Side-chain replacements in a minibinder against a DUF559 domain-containing protein

The target was a DUF559 domain-containing protein from Alphaproteobacteria. Its site combined a stretch of strand and loop, carrying proline, isoleucine and histidine, with neighbouring arginine and lysine side chains.

Target sequence: MSLRDKLTDAERILWSRLKGRQLGGWQFRTQHPISPYIVDFAVVKLKLAIELDGATHSTAEERANDERRRTSLEGHGWSVLRFWNAEVYNNLEGVLASIEARLPPRA

The starting design was an 80-residue minibinder that met this site with two helices: QQEQEVMLEDIEDDIEEVKMYLLEGMQRREKLREQLAAGGGADAEEIEAAIREVEEFIRATLAKFLEYMEERERLQQAQQ

Predicted structure:
């Protein structure tokens, strides 16, 4: 089974615009490990992670898990951008603009 | 040719990063195994669950490492 077959619909849509260095010339990776987590997308050279979420995390336990994840990723030096799946479906250009704003110009 | 040199630099950085995380996962697994062997007591179920989680991470990370190694090989051959 290829890696492509494991992506959600929102991830596939976003990846179609990130792959091949299409956004700012930067290399994006899918399902990239950052111990102990696997992030949806990463620009490893910039330590920028991108996460897509399908649901609001409203319980105290869910929020605590989110905080542990963020603290761990930041502890390895990573910055994290999070978007709802609905934003990818309904405002893909806005998602891409937000990501592109975090990409320095390639010299 | 310049684009392939940038791609090679990027994949080398990616390989090193993933290798570091793989080593971290393996070290964590060893610590957890030692804790369990020393008698996990009331915590044994939690330790076993943590071992399963880190093993899943290690497996996924190794798969990504091999994927990046294959990409590096393809880029090196294309440069020839």

All structures and binding outcomes here were computational estimates, and none was measured. Each candidate was made from, and compared with, the best design so far, called the parent sequence.

1. The first candidate combined A60S and Y68W in the binder's second helix, and it ranked far lower. Binder Tyr68 had rested against target Arg29 and His32 and hydrogen-bonded to the histidine, while Ala60 had only grazed target Ile38. The candidate could not be placed reliably on the target, so its contacts offered no explanation, and neither replacement could be singled out.

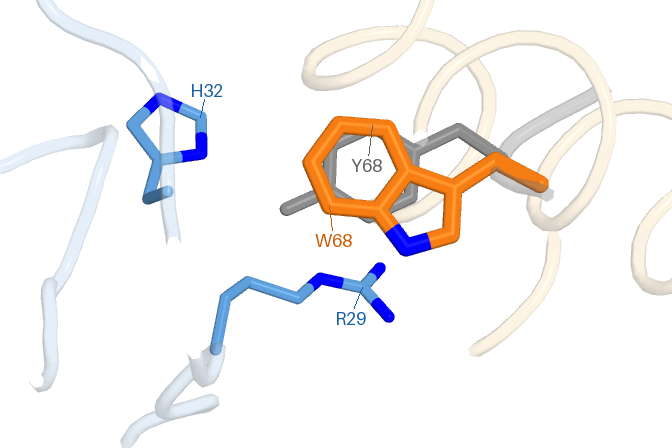
Y68W is shown beside target Arg29 and His32, with the old side chain gray, the new one orange and the target's residues blue. Only one of the repeated predictions is pictured each time, with dashes for its possible hydrogen bonds; the text follows the consensus of the predictions, so the two can differ.

2. With M20K, in the first helix, predicted binding stayed about the same. Binder Met20 had made no lasting contact. The lysine lay near target Lys47, but that pairing of like charges appeared to cost little, and the parent sequence was kept.

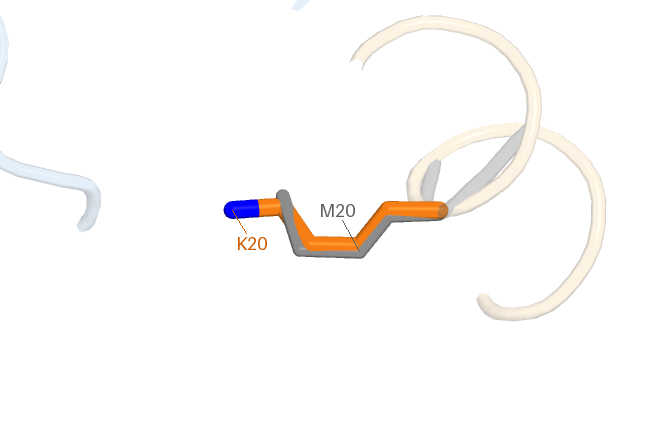
M20K is shown with no target residue close enough to be drawn.

3. Next came F57Y and E67Y in the second helix, a pair strongly disfavored by the calculation. Binder Phe57 had covered the target from Pro33 through Ile38. Tyrosine gained a hydrogen bond to the backbone of target Ser35 but gave up Ile34 and Tyr37. Binder position 67 lost its faint contact with target Leu3, and binder Lys64 stopped packing against target Gln31. Either replacement could have caused the drop.

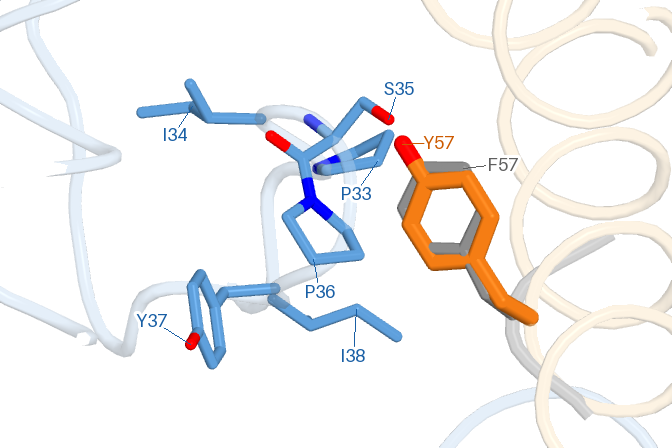
F57Y is shown against target Pro33 through Ile38.

4. The candidate with Q1S and E3M, at the binder's amino terminus, was predicted to bind better. Position 1 had no steady contact before or after, and Met3 only brushed target Arg21, which Glu3 had not engaged. So small a contact did not really explain the gain. Both replacements were carried forward in the new parent sequence.

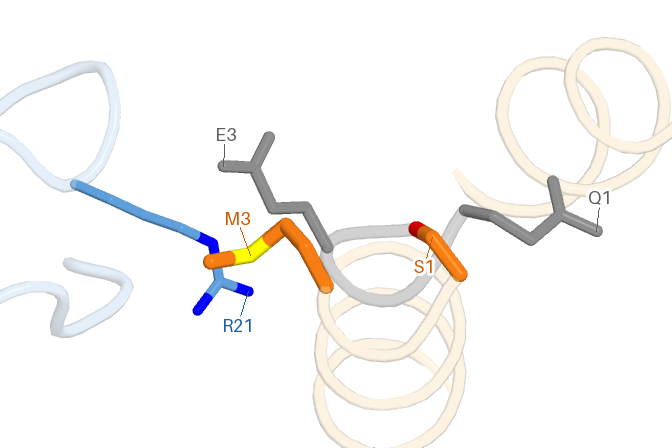
E3M and Q1S are shown with target Arg21.

5. F57L, on its own, ranked far lower. The binder's leucine still reached target Ser35, Pro36 and Ile38, but no longer Pro33, Ile34 or Tyr37, and binder Glu24 lost its packing against Ser35. Being hydrophobic was apparently not enough here, and the broad face of a ring probably suited this stretch better than a smaller, branched side chain.

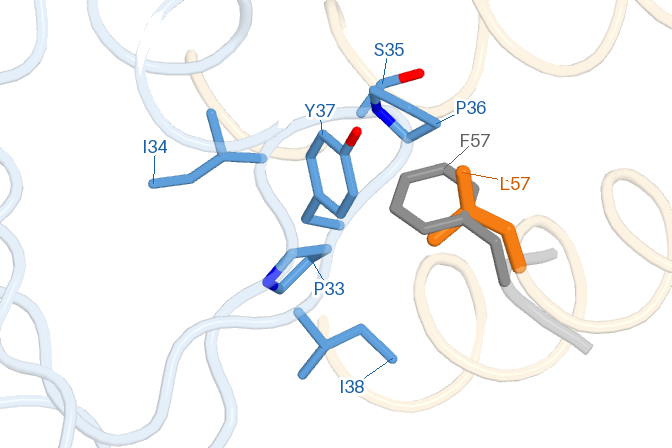
F57L is shown beside target Pro33 through Ile38.

6. Y68F removed a hydroxyl from the second helix and was predicted to bind worse. The ring stayed against target Arg29 and His32, but the hydrogen bond to His32 was gone. Binder Val18 also lost its packing with target Pro33, as did binder Phe57 with target Ile38. The hydroxyl may therefore have helped to seat both helices.

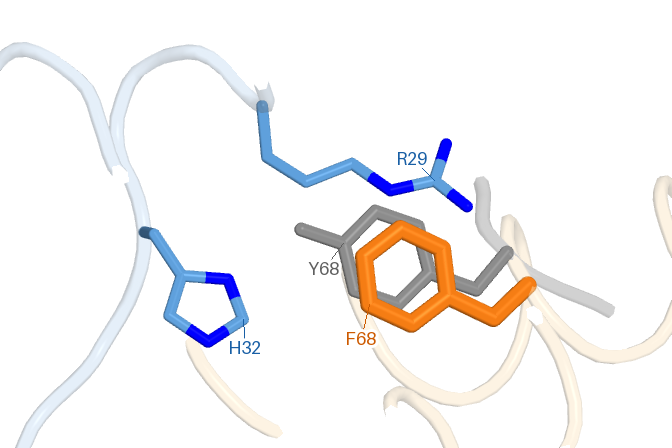
Y68F is shown with target Arg29 and His32.

7. Pairing M3W with G25S in the first helix left the ranking essentially unchanged. Binder Trp3 lay more fully against target Arg21 than methionine had, and Ser25 came just within reach of target Ser35, while binder Glu24 lost its packing there. These shifts may have cancelled or mattered little, and neither replacement was kept.

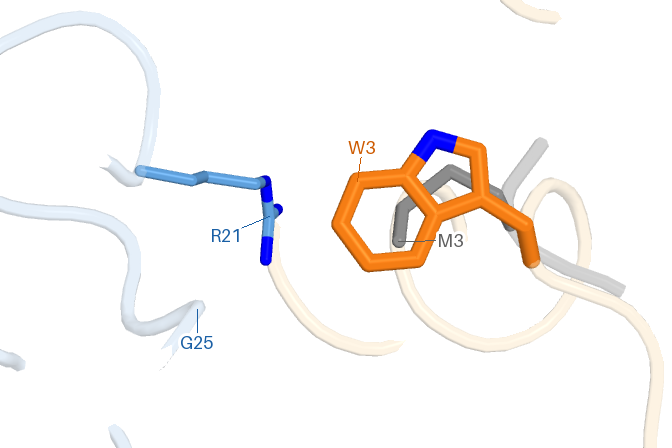
M3W is shown with target Arg21 and Gly25.

8. D10L and D13F, also in the first helix, were predicted to bind far worse together. Binder Asp10 had formed salt bridges with target Arg21, Lys45 and Arg106, and Asp13 with Lys45. Both new side chains leaned on Lys45, and Phe13 also reached target Val44. Nonpolar contact seemed a poor exchange for charge pairing in so basic a patch, although the share of each replacement was unknown.

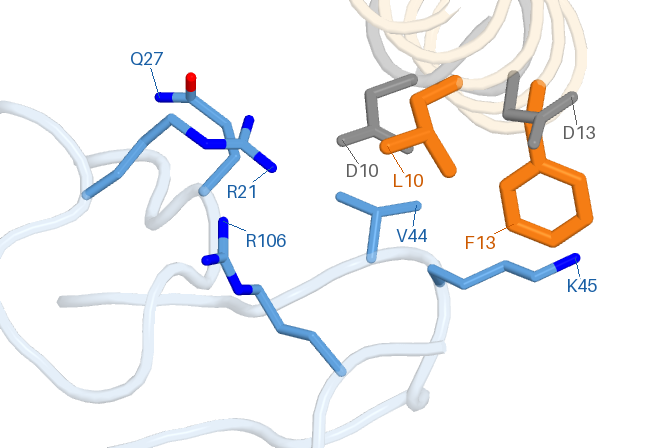
D10L and D13F are shown among target Arg21, Gln27, Val44, Lys45 and Arg106.

9. K64N with Y68R, in the second helix, ranked lower. Binder Lys64 had hydrogen-bonded to the backbone of target Thr30 and lain along Gln31 and Pro33. Asparagine kept Pro33 and bonded to the Gln31 backbone instead. Binder Arg68 lost the tyrosine's hold on target His32 and set a positive charge against target Arg29. That was a plausible cost, but it could not be separated from the change at position 64.

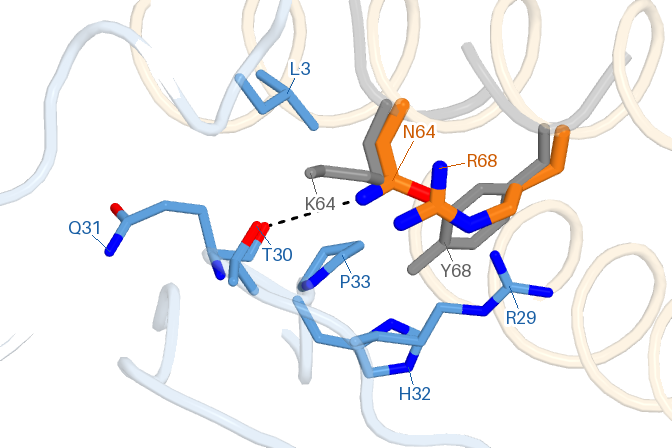
K64N and Y68R are shown with target Leu3 and Arg29 through Pro33.

10. Y21M and E71K changed both helices, and the calculation strongly disfavored the result. Binder Tyr21 had nestled against target Pro33, Ile34, Ser35 and His76 with a hydrogen bond to Trp78, while binder Glu71 had formed a salt bridge with target Arg29. No dependable arrangement of the complex emerged, so the lost ring and the reversed charge both remained possible causes.

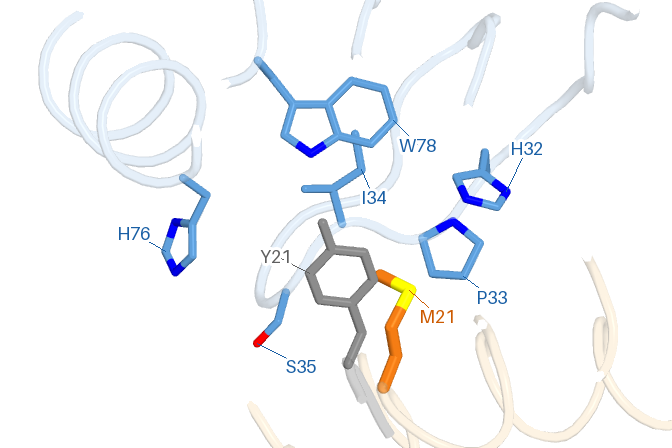
Y21M is shown with target His32 through Ser35, His76 and Trp78.

11. D13E lengthened an acidic side chain in the first helix and ranked level with the parent sequence. Glutamate preserved the salt bridge to target Lys45 and added packing against it. The flexible lysine could apparently pair with an acid of either length. Asp13 stayed in the binder.

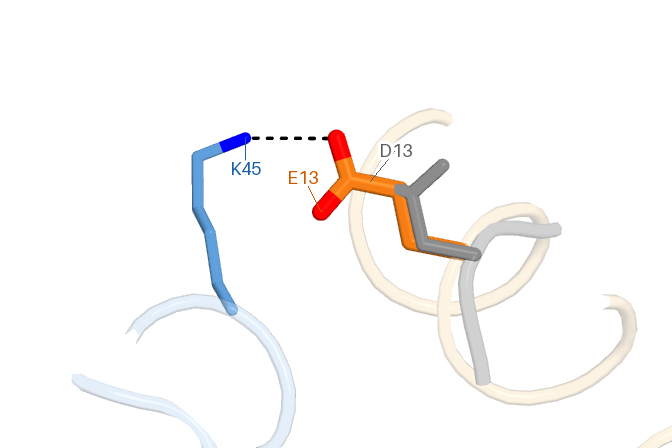
D13E is shown beside target Lys45.

12. E17S, a turn further along that helix, was favored by the calculation. Binder Glu17 had rested on target Val44, whereas serine hydrogen-bonded to target His32. Binder Asp14 also recovered the packing against target Arg29 seen in the starting design. A small polar side chain may have fitted this space better than a long, charged one. Ser17 joined Ser1 and Met3 in the parent sequence.

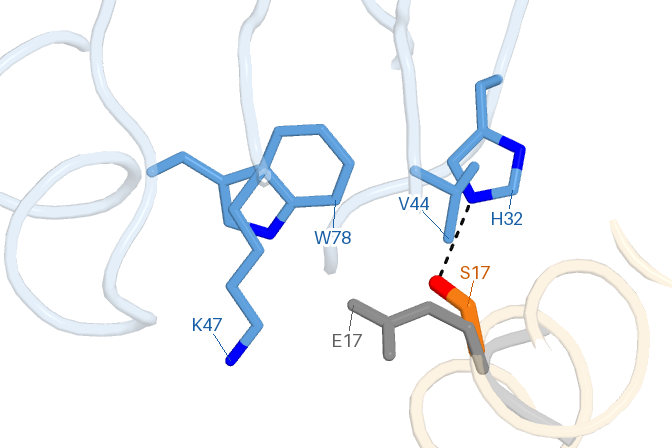
E17S is shown with target His32, Val44, Lys47 and Trp78.

13. The candidate carrying D14E and F57D was predicted to bind far worse. Binder Glu14 did what aspartate had done, lying against target Arg29 and Val44 and forming a salt bridge with the arginine. Binder Asp57, however, kept only a glancing contact with target Pro36. Putting a short acid on a largely nonpolar surface was the likelier cause, though the pair did not isolate it.

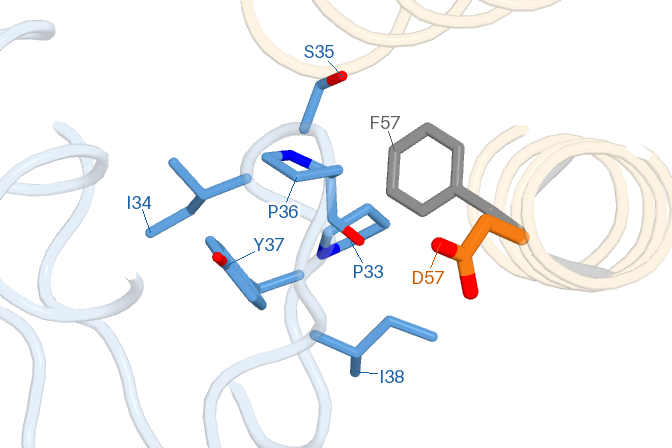
F57D is shown with target Pro33 through Ile38.

14. T61S, in the second helix, made no appreciable difference to predicted binding. Serine sat against target Pro33 as threonine had, which suggested that the methyl group contributed little. The parent sequence retained Thr61.

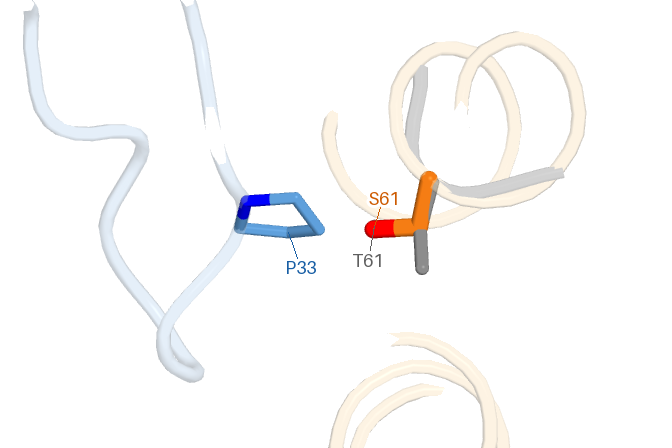
T61S is shown beside target Pro33.

15. F57Y, this time alone, ranked about the same as the parent sequence and was not adopted. Tyrosine again traded contact with target Ile34 and Tyr37 for a hydrogen bond to the Ser35 backbone, so either ring seemed acceptable. This pointed to E67Y, or the combination, as the trouble in candidate 3, although the parent sequence had changed in between.

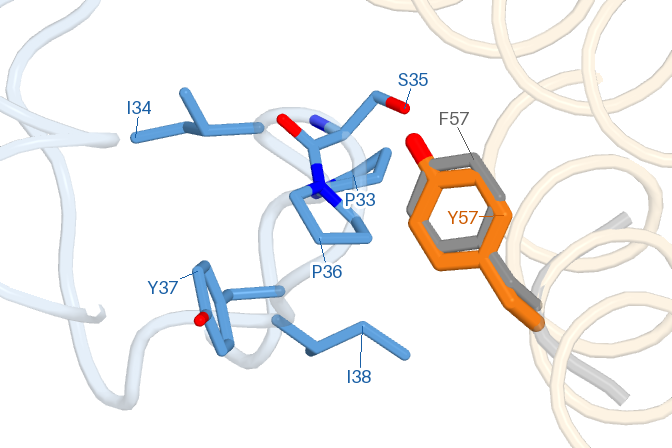
F57Y is shown alongside target Pro33 through Ile38.

16. After E24N, in the first helix, the ranking again hardly moved. Binder Glu24 had lain against target Ser35 and hydrogen-bonded to His76, and the shorter asparagine only skimmed them. Those contacts were apparently dispensable, but with no gain the parent sequence stood.

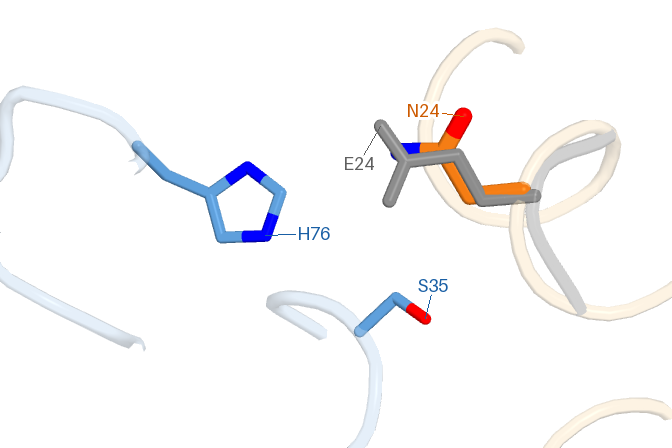
E24N is shown with target Ser35 and His76.

17. Y21R, a single replacement in the first helix, ranked far lower. The binder's new arginine still met target Pro33 and Ile34, but lost Ser35, His76 and the hydrogen bond to Trp78. Binder Glu24 also moved its hydrogen bond from target His76 to Ser35. A flexible, charged chain probably could not supply both the flat surface and the well-placed hydroxyl of tyrosine.

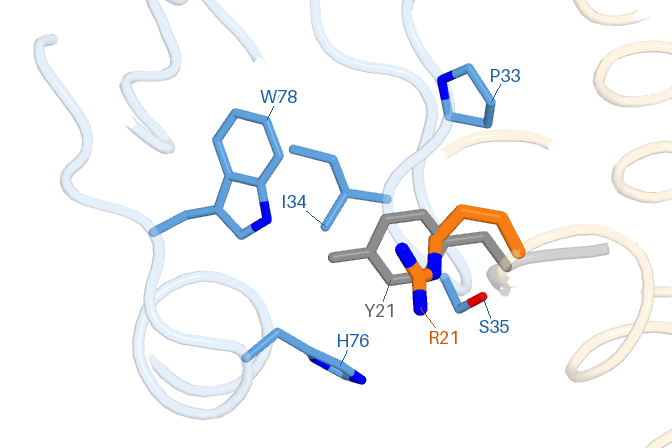
Y21R is shown with target Pro33, Ile34, Ser35, His76 and Trp78.

18. F57A and K64R, together in the second helix, were heavily disfavored by the calculation. Binder Ala57 scarcely reached target Pro36 and let go of the rest of that stretch. Binder Arg64 kept its contacts with target Pro33 and the Thr30 backbone, and exchanged packing against Gln31 for a backbone hydrogen bond. Loss of the ring was the more likely cause, in line with F57L, but K64R was never tried alone.

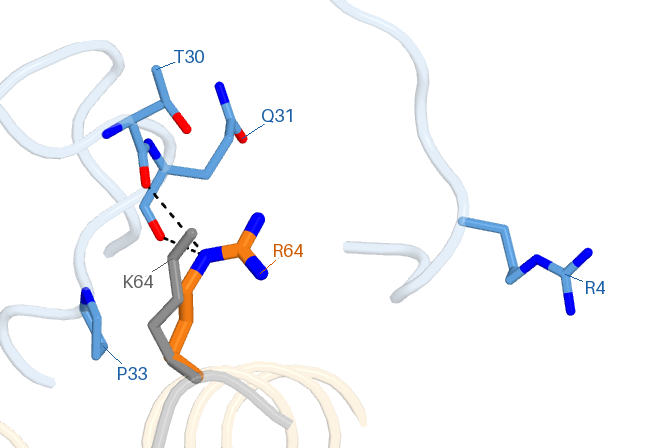
K64R is shown with target Arg4, Thr30, Gln31 and Pro33.

The best design overall was candidate 12, which carried Q1S, E3M and E17S. It was predicted to bind far better than the starting design, and its interface was modelled with confidence.

Final sequence: SQMQEVMLEDIEDDIESVKMYLLEGMQRREKLREQLAAGGGADAEEIEAAIREVEEFIRATLAKFLEYMEERERLQQAQQ

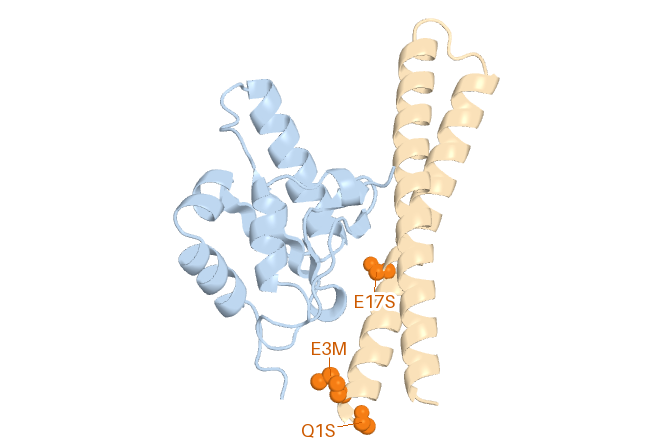
The whole final complex is shown with the target pale blue, the binder pale orange and the side chains that differ from the start as orange spheres.

So what did this target want from a binder? The predictions favored aromatic rings along target Pro33 through Ile38, with tyrosine at binder position 21 and phenylalanine or tyrosine at 57. They also favored hydroxyl groups that could hydrogen-bond to target His32, supplied by binder Ser17 and Tyr68. Ser1 and Met3 were favored as a pair, for no clear structural reason.

Around that core, the best model matched the target's positive charges with acids. Binder Asp10 and either acid at 13 faced the patch around target Lys45, binder Asp14 and Glu71 paired with target Arg29, and binder Glu67 paired with target Arg4, though none of these charges was removed on its own. Binder positions 20, 24 and 61 tolerated the replacements tried. The predictions argued against giving up the ring at 21 or 57, removing the hydroxyl at 68, and exchanging the acids at 10 and 13 together for hydrophobic side chains.